# Designing a minibinder for a Xanthomonadaceae adhesin

The target is an adhesin domain-containing protein from Xanthomonadaceae.

Target sequence: MRSQHRLLALSLVRTSAWANEDISKVNGRISAEAGQVDGALDTLNGAIEIGAGAQTKSVESVNGSIGLLETDLGTGIETVNGDITVGVGSHGYGGIEVTKPNVSFSFKPSRKLRVVIGPNAVVDGPLQFEREVSLSVQRSAKIGAVTRATARRFDSDVAPQD

Starting binder: SYRSLLKRRIRRLIDQLMKKFPDDEDVQKEVKEMLERMENSDLTDEELLKFLQELDKMMEKAKKRKKKR

Computed backbone of the complex, before any changes:
């Protein structure tokens, strides 16, 4: 366990009544643990993992997965090349956006991104995809309008493999 | 769009640099030079990605300078 994150979490708690802190990286993982309240979180290369009981405003990655577990997002999620898991009980008050690079010529097929909306999760905003995704939505989850994908419903705690 | 995402990320990193290291003359000089290059050219996605890598290096160098103090 990284003791640096715990010290930062304590510092954020002491100042949370004043402002949430944004975290931007280019190369590196961003994680938030229970009790952390952050602003906008973004990284270019690296995963973003938001643990149970954490709260953030927005989460953005370009190359790296985004995973949420029992957490609240004040706005939305955006990625280019990362799988997204909105895990059990998470509530996103914004939507999900998957954008596509403005690359004129790419004949090399890339695998579909996986977007999974887990049990009791809620995504209040739209799910907008500029590229093909595999969208799986647990039966108990609630989502907004979906463009360019068809949601695959599932009953188990874990989304089926594609 | 992807181009908009990259420009937004550059702006956020510049803001973060200026907030965290307000008295760092090397940061101020390097950011000014970068903004001038961005202002005078029609940048490609690849060039915008290079600017992000430059900002990452500026952040690490500034952290090291502050840590030595």
């Amino acid at each position: 366990m990284r003791s640096q994150h715990r010290l930062l979490a304590l510092s954020l708690v002491r100042t949370s009544a004043w402002a949430n802190e944004d975290i931007s990286k280019v190369n590196g993982r961003i994680s938030a643990e229970a009790g952390q309240v952050d602003g906008a979180l973004d990284t270019l290369n690296g995963a973003i993992e938001i643990g149970a009981g954490a709260q953030t405003k927005s989460v953005e990655s370009v190359n790296g997965s985004i995973g949420l577990l029992e957490t609240d997002l004040g706005t939305g999620i955006e990625t280019v090349n990362g799988d997204i898991t909105v895990g059990v009980g998470s509530h996103g008050y914004g939507g999900i956006e998957v954008t596509k690079p403005n690359v004129s010529f790419s004949f090399k097929p890339s695998r579909k991104l996986r977007v999974v909306i887990g049990p009791n999760a809620v995504v209040d905003g739209p799910l907008q995809f500029e590229r093909e995704v595999s969208l799986s939505v647990q039966r108990s989850a609630k989502i907004g309008a979906v463009t360019r994908a068809t949601a695959r419903r599932f009953d188990s705690d874990v989304a089926p493999q594609d | 769009s992807y181009r908009s995402l990259l420009k937004r990320r550059i702006r956020r990193l510049i803001d973060q640099l200026m907030k965290k290291f307000p008295d760092d003359e090397d940061v101020q000089k390097e950011v000014k030079e970068m903004l001038e290059r961005m202002e005078n050219s029609d940048l490609t996605d690849e060039e915008l990605l290079k600017f992000l890598q430059e900002l990452d290096k500026m952040m690490e160098k500034a952290k090291k300078r502050k840590k030595k103090r």

All structures and binding outcomes here are computed, and none has been tested experimentally.

## Trial 1: p.Tyr2Leu/p.Leu5Ala/p.Arg9Ser/p.Gln16His

Is predicted binding better after these replacements? No, it is worse, and the starting binder remains the current lead. All four residues lie on its first helix: Tyr2 rests against target Val80 and Pro101, Leu5 meets target Glu78, Arg9 pairs with target Asp42, and Gln16 hydrogen-bonds to the backbone of target Ser24. The variant has no reliable placement, so the loss cannot be traced to one site.

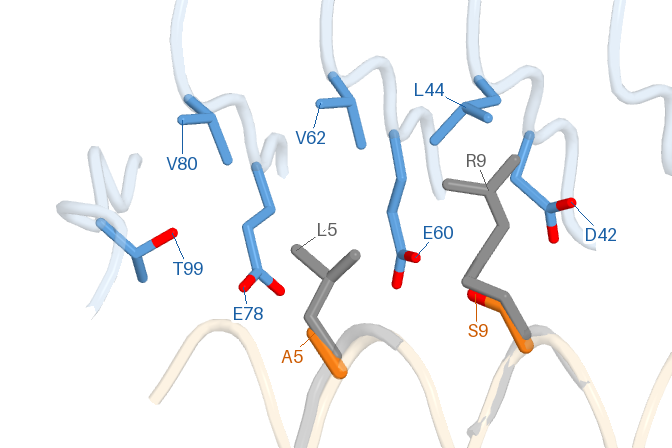
Binder p.Arg9Ser/p.Leu5Ala, laid onto the earlier pose near target Asp42, Leu44 and Glu78, with old side chains gray, new ones orange and target residues blue. Here and below, any dashes link polar atoms that lie close in one sampled model; the text goes by what most predictions agree on, which may be fewer bonds.

## Trial 2: p.Arg9Leu/p.Leu13Met

Is this variant predicted to bind more strongly? Yes, far more strongly, and it becomes the current lead. Binder position 9 gives up its salt bridge and backbone hydrogen bonds, instead fitting against target Asp42 and Leu44. Met13 extends its predecessor's contact with target Ser24 to Lys25 and Val26. Binder Tyr2 and Arg12 also gain contacts. Nonpolar coverage of these strands probably outweighs the lost polar bonds, though neither replacement is tested alone.

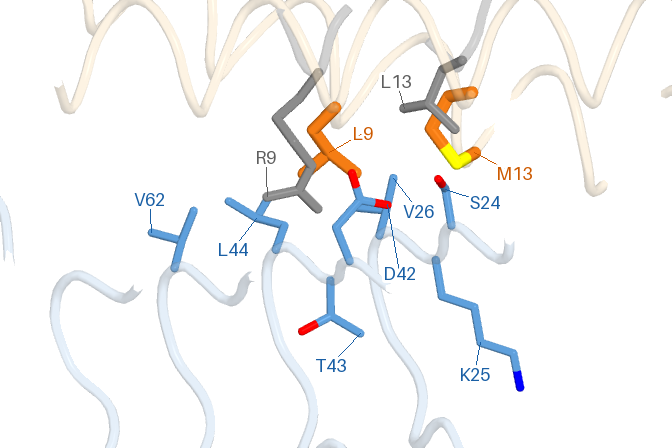
Binder p.Arg9Leu/p.Leu13Met beside target Ser24, Lys25, Val26, Asp42 and Leu44.

## Trial 3: p.Glu36Asp/p.Met58Ile

How does this pair change predicted binding? It leaves binding about as it is, and neither replacement is kept. These positions, on the binder's second and third helices, make no lasting target contact before or after.

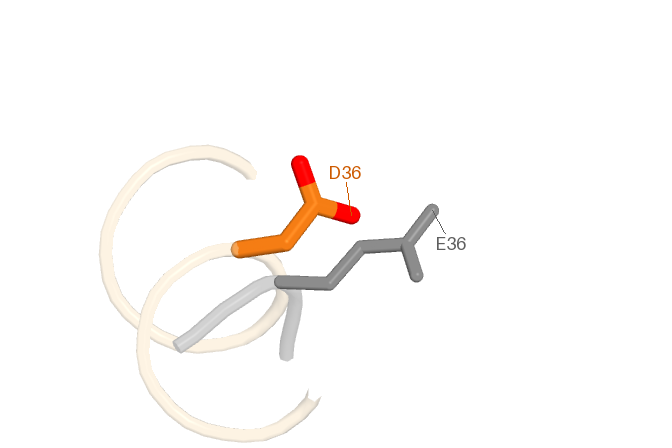
Binder p.Glu36Asp, with no target residue close enough to draw.

## Trial 4: p.Ser1Tyr/p.Tyr2Leu

Is this variant worth pursuing? No, it is predicted to bind far worse. In the current lead, Ser1 only grazes the target, while Tyr2 lies against target Val80, Lys100 and Pro101 and bonds through its backbone to Thr99. No dependable complex emerges. Leucine may cover this patch less well than a flat ring, or the bulky first residue may interfere.

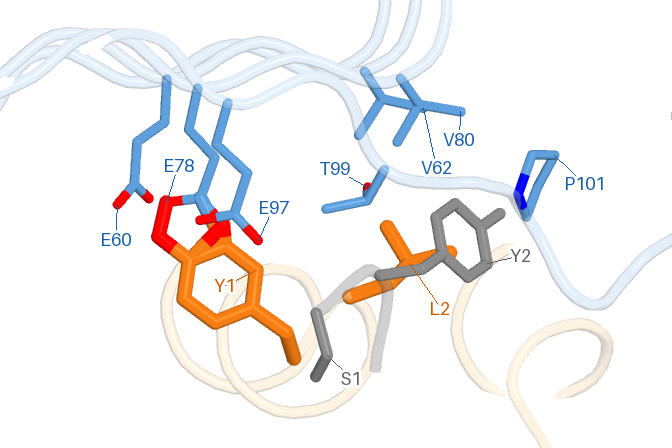
Binder p.Tyr2Leu/p.Ser1Tyr near target Val80, Glu97, Thr99 and Pro101.

## Trial 5: p.Arg12Lys/p.Asp56Ile

Does predicted binding improve with these replacements? No, it is much worse, and the binding position becomes uncertain. Binder Arg12 forms salt bridges with target Asp22, Asp42 and Glu60; lysine keeps the charge but offers fewer hydrogen-bonding directions. On the third helix, Asp56 hydrogen-bonds to target Asn27, which an isoleucine side chain cannot do. Either loss could matter.

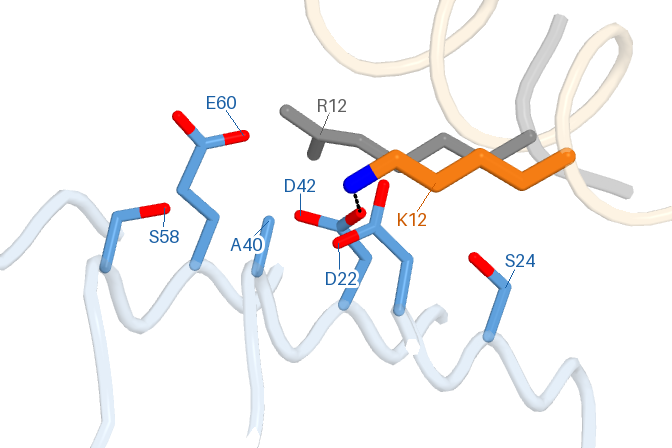
Binder p.Arg12Lys near target Asp22, Asp42 and Glu60.

## Trial 6: p.Ser1Ala/p.Arg12Gln/p.Asp45Leu/p.Asp56Glu

Is stronger binding expected here? No, it appears far weaker, without a trustworthy pose. Binder Ser1 and Asp45 only brush the target, so suspicion falls on the others. Gln12 removes a positive charge facing the target's acids, and the longer Glu56 may misalign the bond to target Asn27.

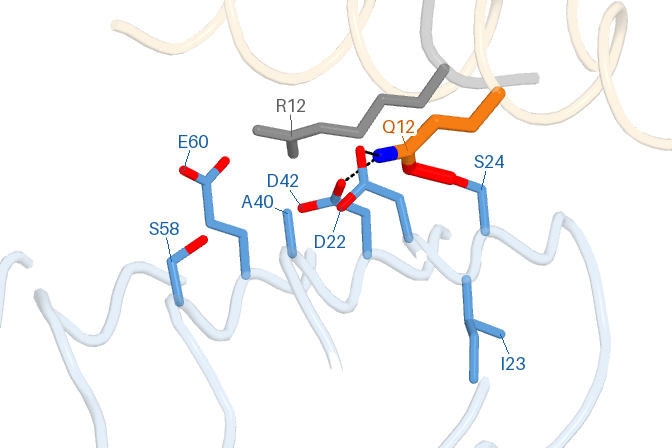
Binder p.Arg12Gln near target Asp22, Ala40, Asp42 and Glu60.

## Trial 7: p.Arg12His/p.Met13Ile

What do these replacements do to modelled binding? They leave it roughly unchanged and are not carried forward. Binder His12 trades three salt bridges for a hydrogen bond and close contact with target Asp42. Ile13 keeps target Ser24 and Val26 but loses Lys25, while binder Leu9 gains target Thr43. Arginine at 12 is therefore not indispensable, at least alongside Ile13.

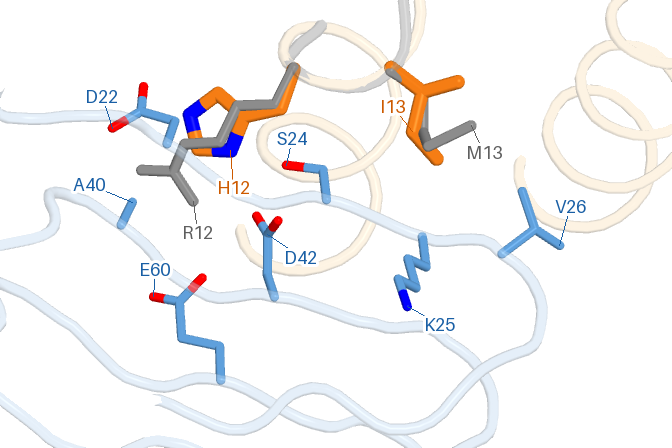
Binder p.Arg12His/p.Met13Ile beside target Ser24, Val26 and Asp42.

## Trial 8: p.Arg8Ser/p.Leu9Thr

Does this variant merit pursuit? No, predicted binding is far worse, with no convincing placement. Serine cannot reproduce binder Arg8's salt bridges to target Glu60 and Glu78. Threonine, shorter and more polar than leucine, probably covers target Leu44 poorly. Both also favor helices less.

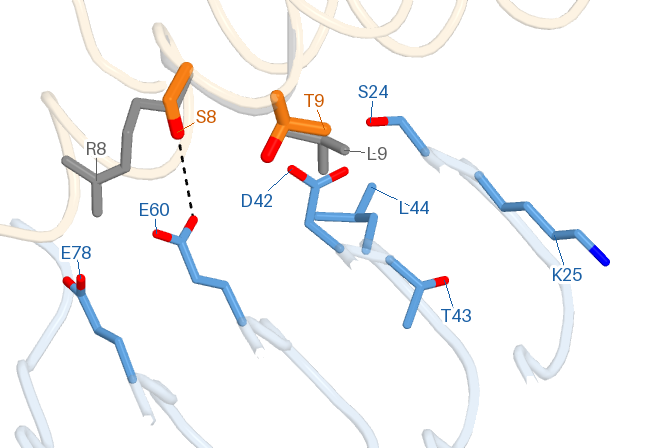
Binder p.Leu9Thr/p.Arg8Ser near target Asp42, Leu44, Glu60 and Glu78.

## Trial 9: p.Ile10Val/p.Lys19Arg/p.Lys68Ala/p.Arg69Gln

Is computed binding better after these four? Better, yes, and all enter the current lead. Binder Lys19 has no stable target contact, but Arg19 forms a salt bridge with target Glu21 and a hydrogen bond to the backbone of Asp22. Reaching this acidic loop plausibly explains the gain, although the other three replacements, which make no steady contact, may contribute indirectly.

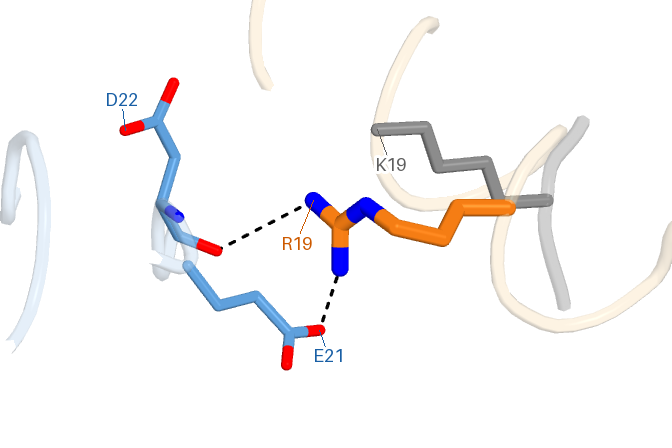
Binder p.Lys19Arg beside target Glu21 and Asp22.

## Trial 10: p.Leu5Arg/p.Leu9His/p.Arg12Met/p.Arg19His

Is this variant predicted to hold the target more tightly? No, much more weakly, and its placement is unresolved. In the current lead, Leu5 sits against target Glu60, Val62 and Glu78, and Leu9 against target Asp42, Thr43 and Leu44. Both become polar while two salt-bridging arginines disappear, so several causes are possible.

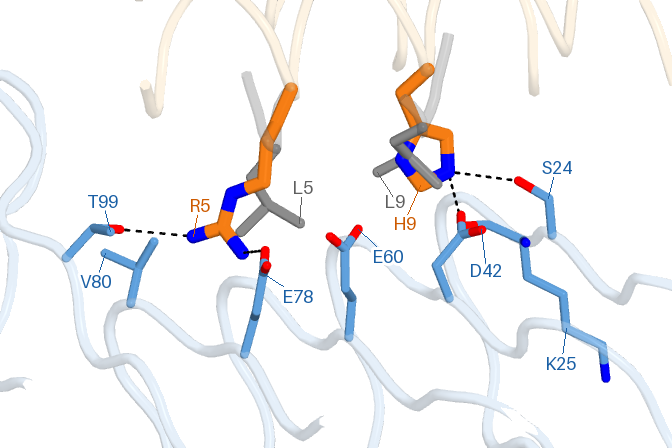
Binder p.Leu5Arg/p.Leu9His near target Asp42, Glu60 and Glu78.

## Trial 11: p.Ser1Asp/p.Tyr2Trp/p.Leu9Asp/p.Arg19Glu

How does this set affect predicted binding? It erodes it severely, leaving no credible pose. Binder Asp1, Asp9 and Glu19 put negative charges where the old residues meet target Glu97, Asp42 and Glu21, respectively. Repulsion is a likely cause, and the larger Trp2 may also fit poorly.

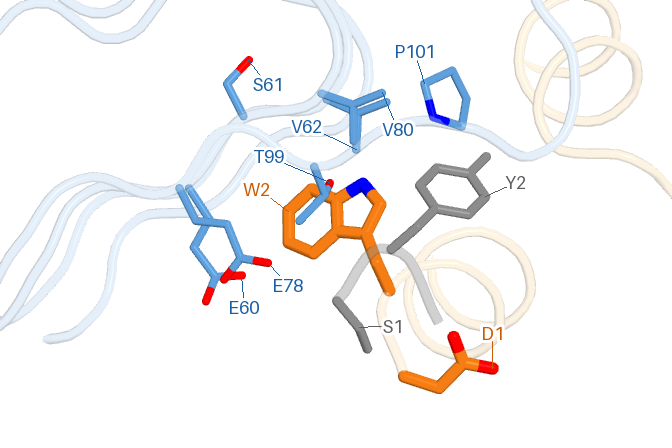
Binder p.Tyr2Trp/p.Ser1Asp near target Glu78, Val80, Thr99 and Pro101.

## Trial 12: p.Tyr2Gln/p.Leu5Lys

Is this pair worth keeping? No, it is predicted to bind worse. Binder Gln2 exchanges tyrosine's contacts for a hydrogen bond to the backbone of target Asn102. Lys5 gains a salt bridge with target Glu78 and touches Val80 and Thr99, but leaves Glu60 and Val62. The binder's third helix also gains contacts with target Asn102 and Phe105. These additions apparently fail to repay the lost nonpolar fit.

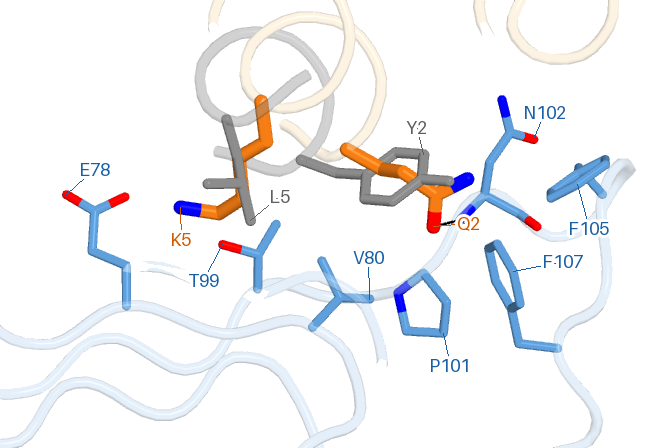
Binder p.Tyr2Gln/p.Leu5Lys beside target Glu78, Val80, Thr99 and Asn102.

## Trial 13: p.Arg8Lys/p.Met13Ala/p.Gln16Met/p.Leu52Ala

Is predicted binding better with this set? No, it is far worse, and no pose is dependable. The alanines shorten binder Met13, which covers target Ser24 through Val26, and Leu52, which rests on target Val26 and Leu44. That probably leaves a gap. Met16 also lacks glutamine's bonding amide, and Lys8 may bridge the target's glutamates less well.

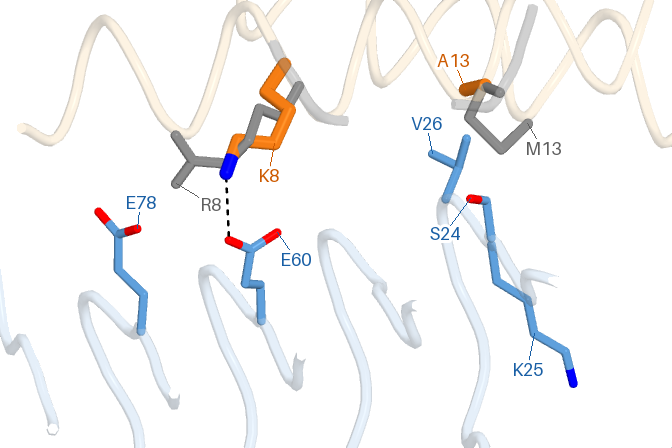
Binder p.Arg8Lys/p.Met13Ala near target Ser24, Val26, Glu60 and Glu78.

## Trial 14: p.Leu5Pro/p.Leu9Glu/p.Met13Glu/p.Leu52Arg

Is this variant expected to bind more strongly? No, far more weakly, and in a different pose. Binder positions 5 and 9 lose steady contact, Glu13 meets target Val26 and hydrogen-bonds to Asn27, and Arg52 merely skims target Asn27. Proline may distort the first helix, while three charges replace side chains suited to burial.

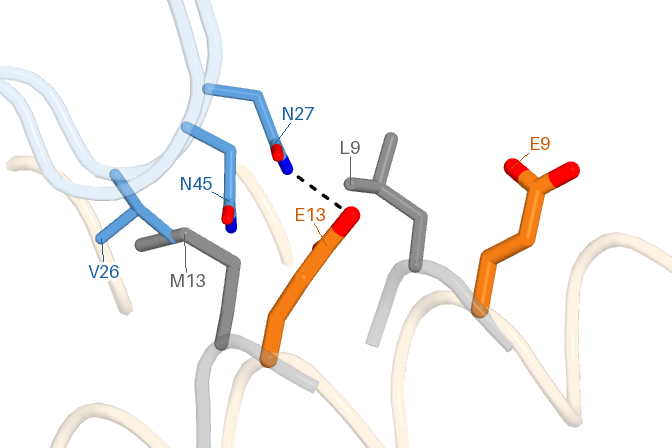
Binder p.Met13Glu/p.Leu9Glu near target Val26, Asn27 and Asn45, with the old binder laid onto the new pose.

## Trial 15: p.Leu17Ile/p.Leu35Lys/p.Glu36Asp/p.Met59Glu

What happens to predicted binding with these replacements? They boost it, and all four join the current lead. None of these binder positions holds a target contact before or after, so contacts do not explain the gain. An effect on the binder's own fold is possible.

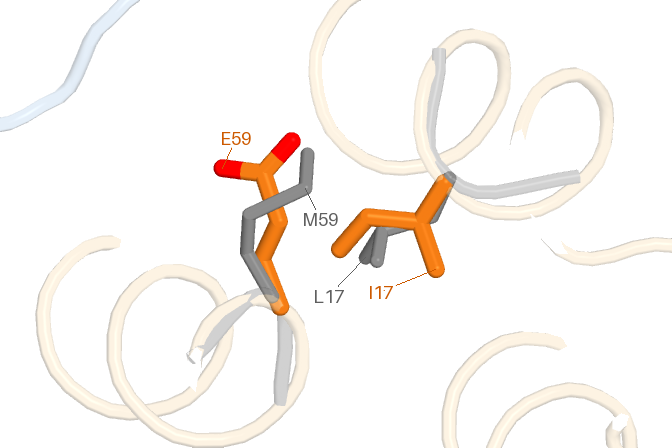
Binder p.Leu17Ile/p.Met59Glu, with no target residue close enough to draw.

## Trial 16: p.Tyr2Trp/p.Arg12Lys/p.Gln16Ser/p.Leu52Met

Is this variant worth taking further? No, modelled binding is much worse, with no reliable placement. Each replacement keeps its chemical class but changes shape at a contact. Binder Trp2 may crowd target Pro101, and Ser16 may fall short of target Ser24, but Lys12 or Met52 could equally be responsible.

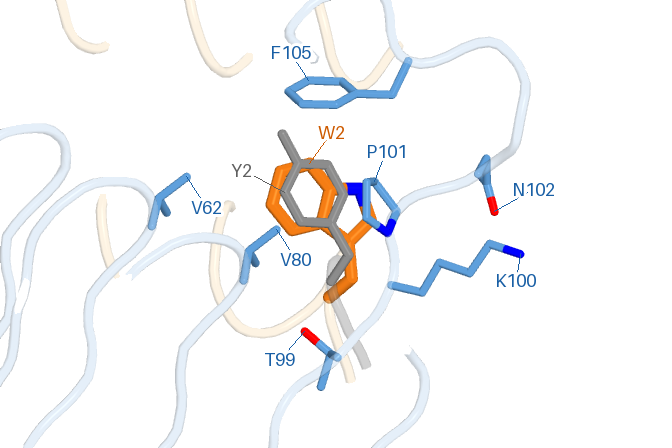
Binder p.Tyr2Trp near target Val80, Lys100 and Pro101.

## Trial 17: p.Leu9His/p.Arg12His/p.Arg19Glu/p.Leu52Tyr

Does computed binding improve here? No, it is far worse, and the pose is uncertain. Binder His12 is tolerated in trial 7, which points toward the other replacements or the combination. His9 adds polarity beside target Leu44, Glu19 may repel target Glu21, and Tyr52 may crowd target Val26.

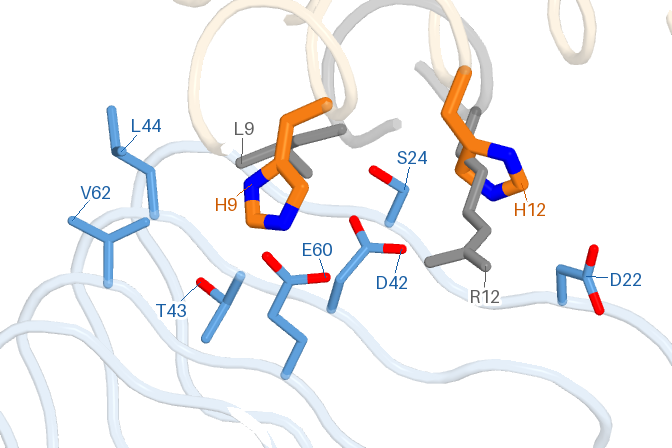
Binder p.Leu9His/p.Arg12His near target Asp42, Thr43, Leu44 and Glu60.

## What this target wants from a binder

The best design combines the replacements from trials 2, 9 and 15. It is predicted to bind far better than the start, with a confidently modelled interface.

Final binder: SYRSLLKRLVRRMIDQIMRKFPDDEDVQKEVKEMKDRMENSDLTDEELLKFLQELDKMEEKAKKRKKAQ

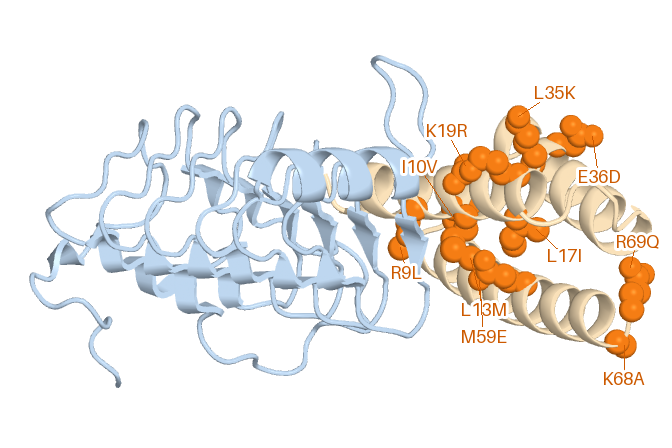
The final complex, with the target pale blue, the binder pale orange and side chains that differ from the start as orange spheres.

The predictions favor a nonpolar center: binder Leu9, Met13 and Leu52 covering the region around target Val26 and Leu44, with Leu5 against target Val62 and Tyr2 against target Val80 and Pro101. Around it, they favor arginines facing the target's acids: binder Arg8 toward Glu60 and Glu78, Arg12 toward Asp22, Asp42 and Glu60, and Arg19 toward Glu21. His12 with Ile13 is a comparable alternative. At the edges, binder Gln16 and Asp56 hydrogen-bond to target Ser24 and Asn27, and binder Glu46 touches target Phe105.

The predictions disfavor acids facing acids, charged or very small residues in the nonpolar center, proline in the first helix, and losing Tyr2. Because every trial changes several residues, these preferences are inferred from combinations.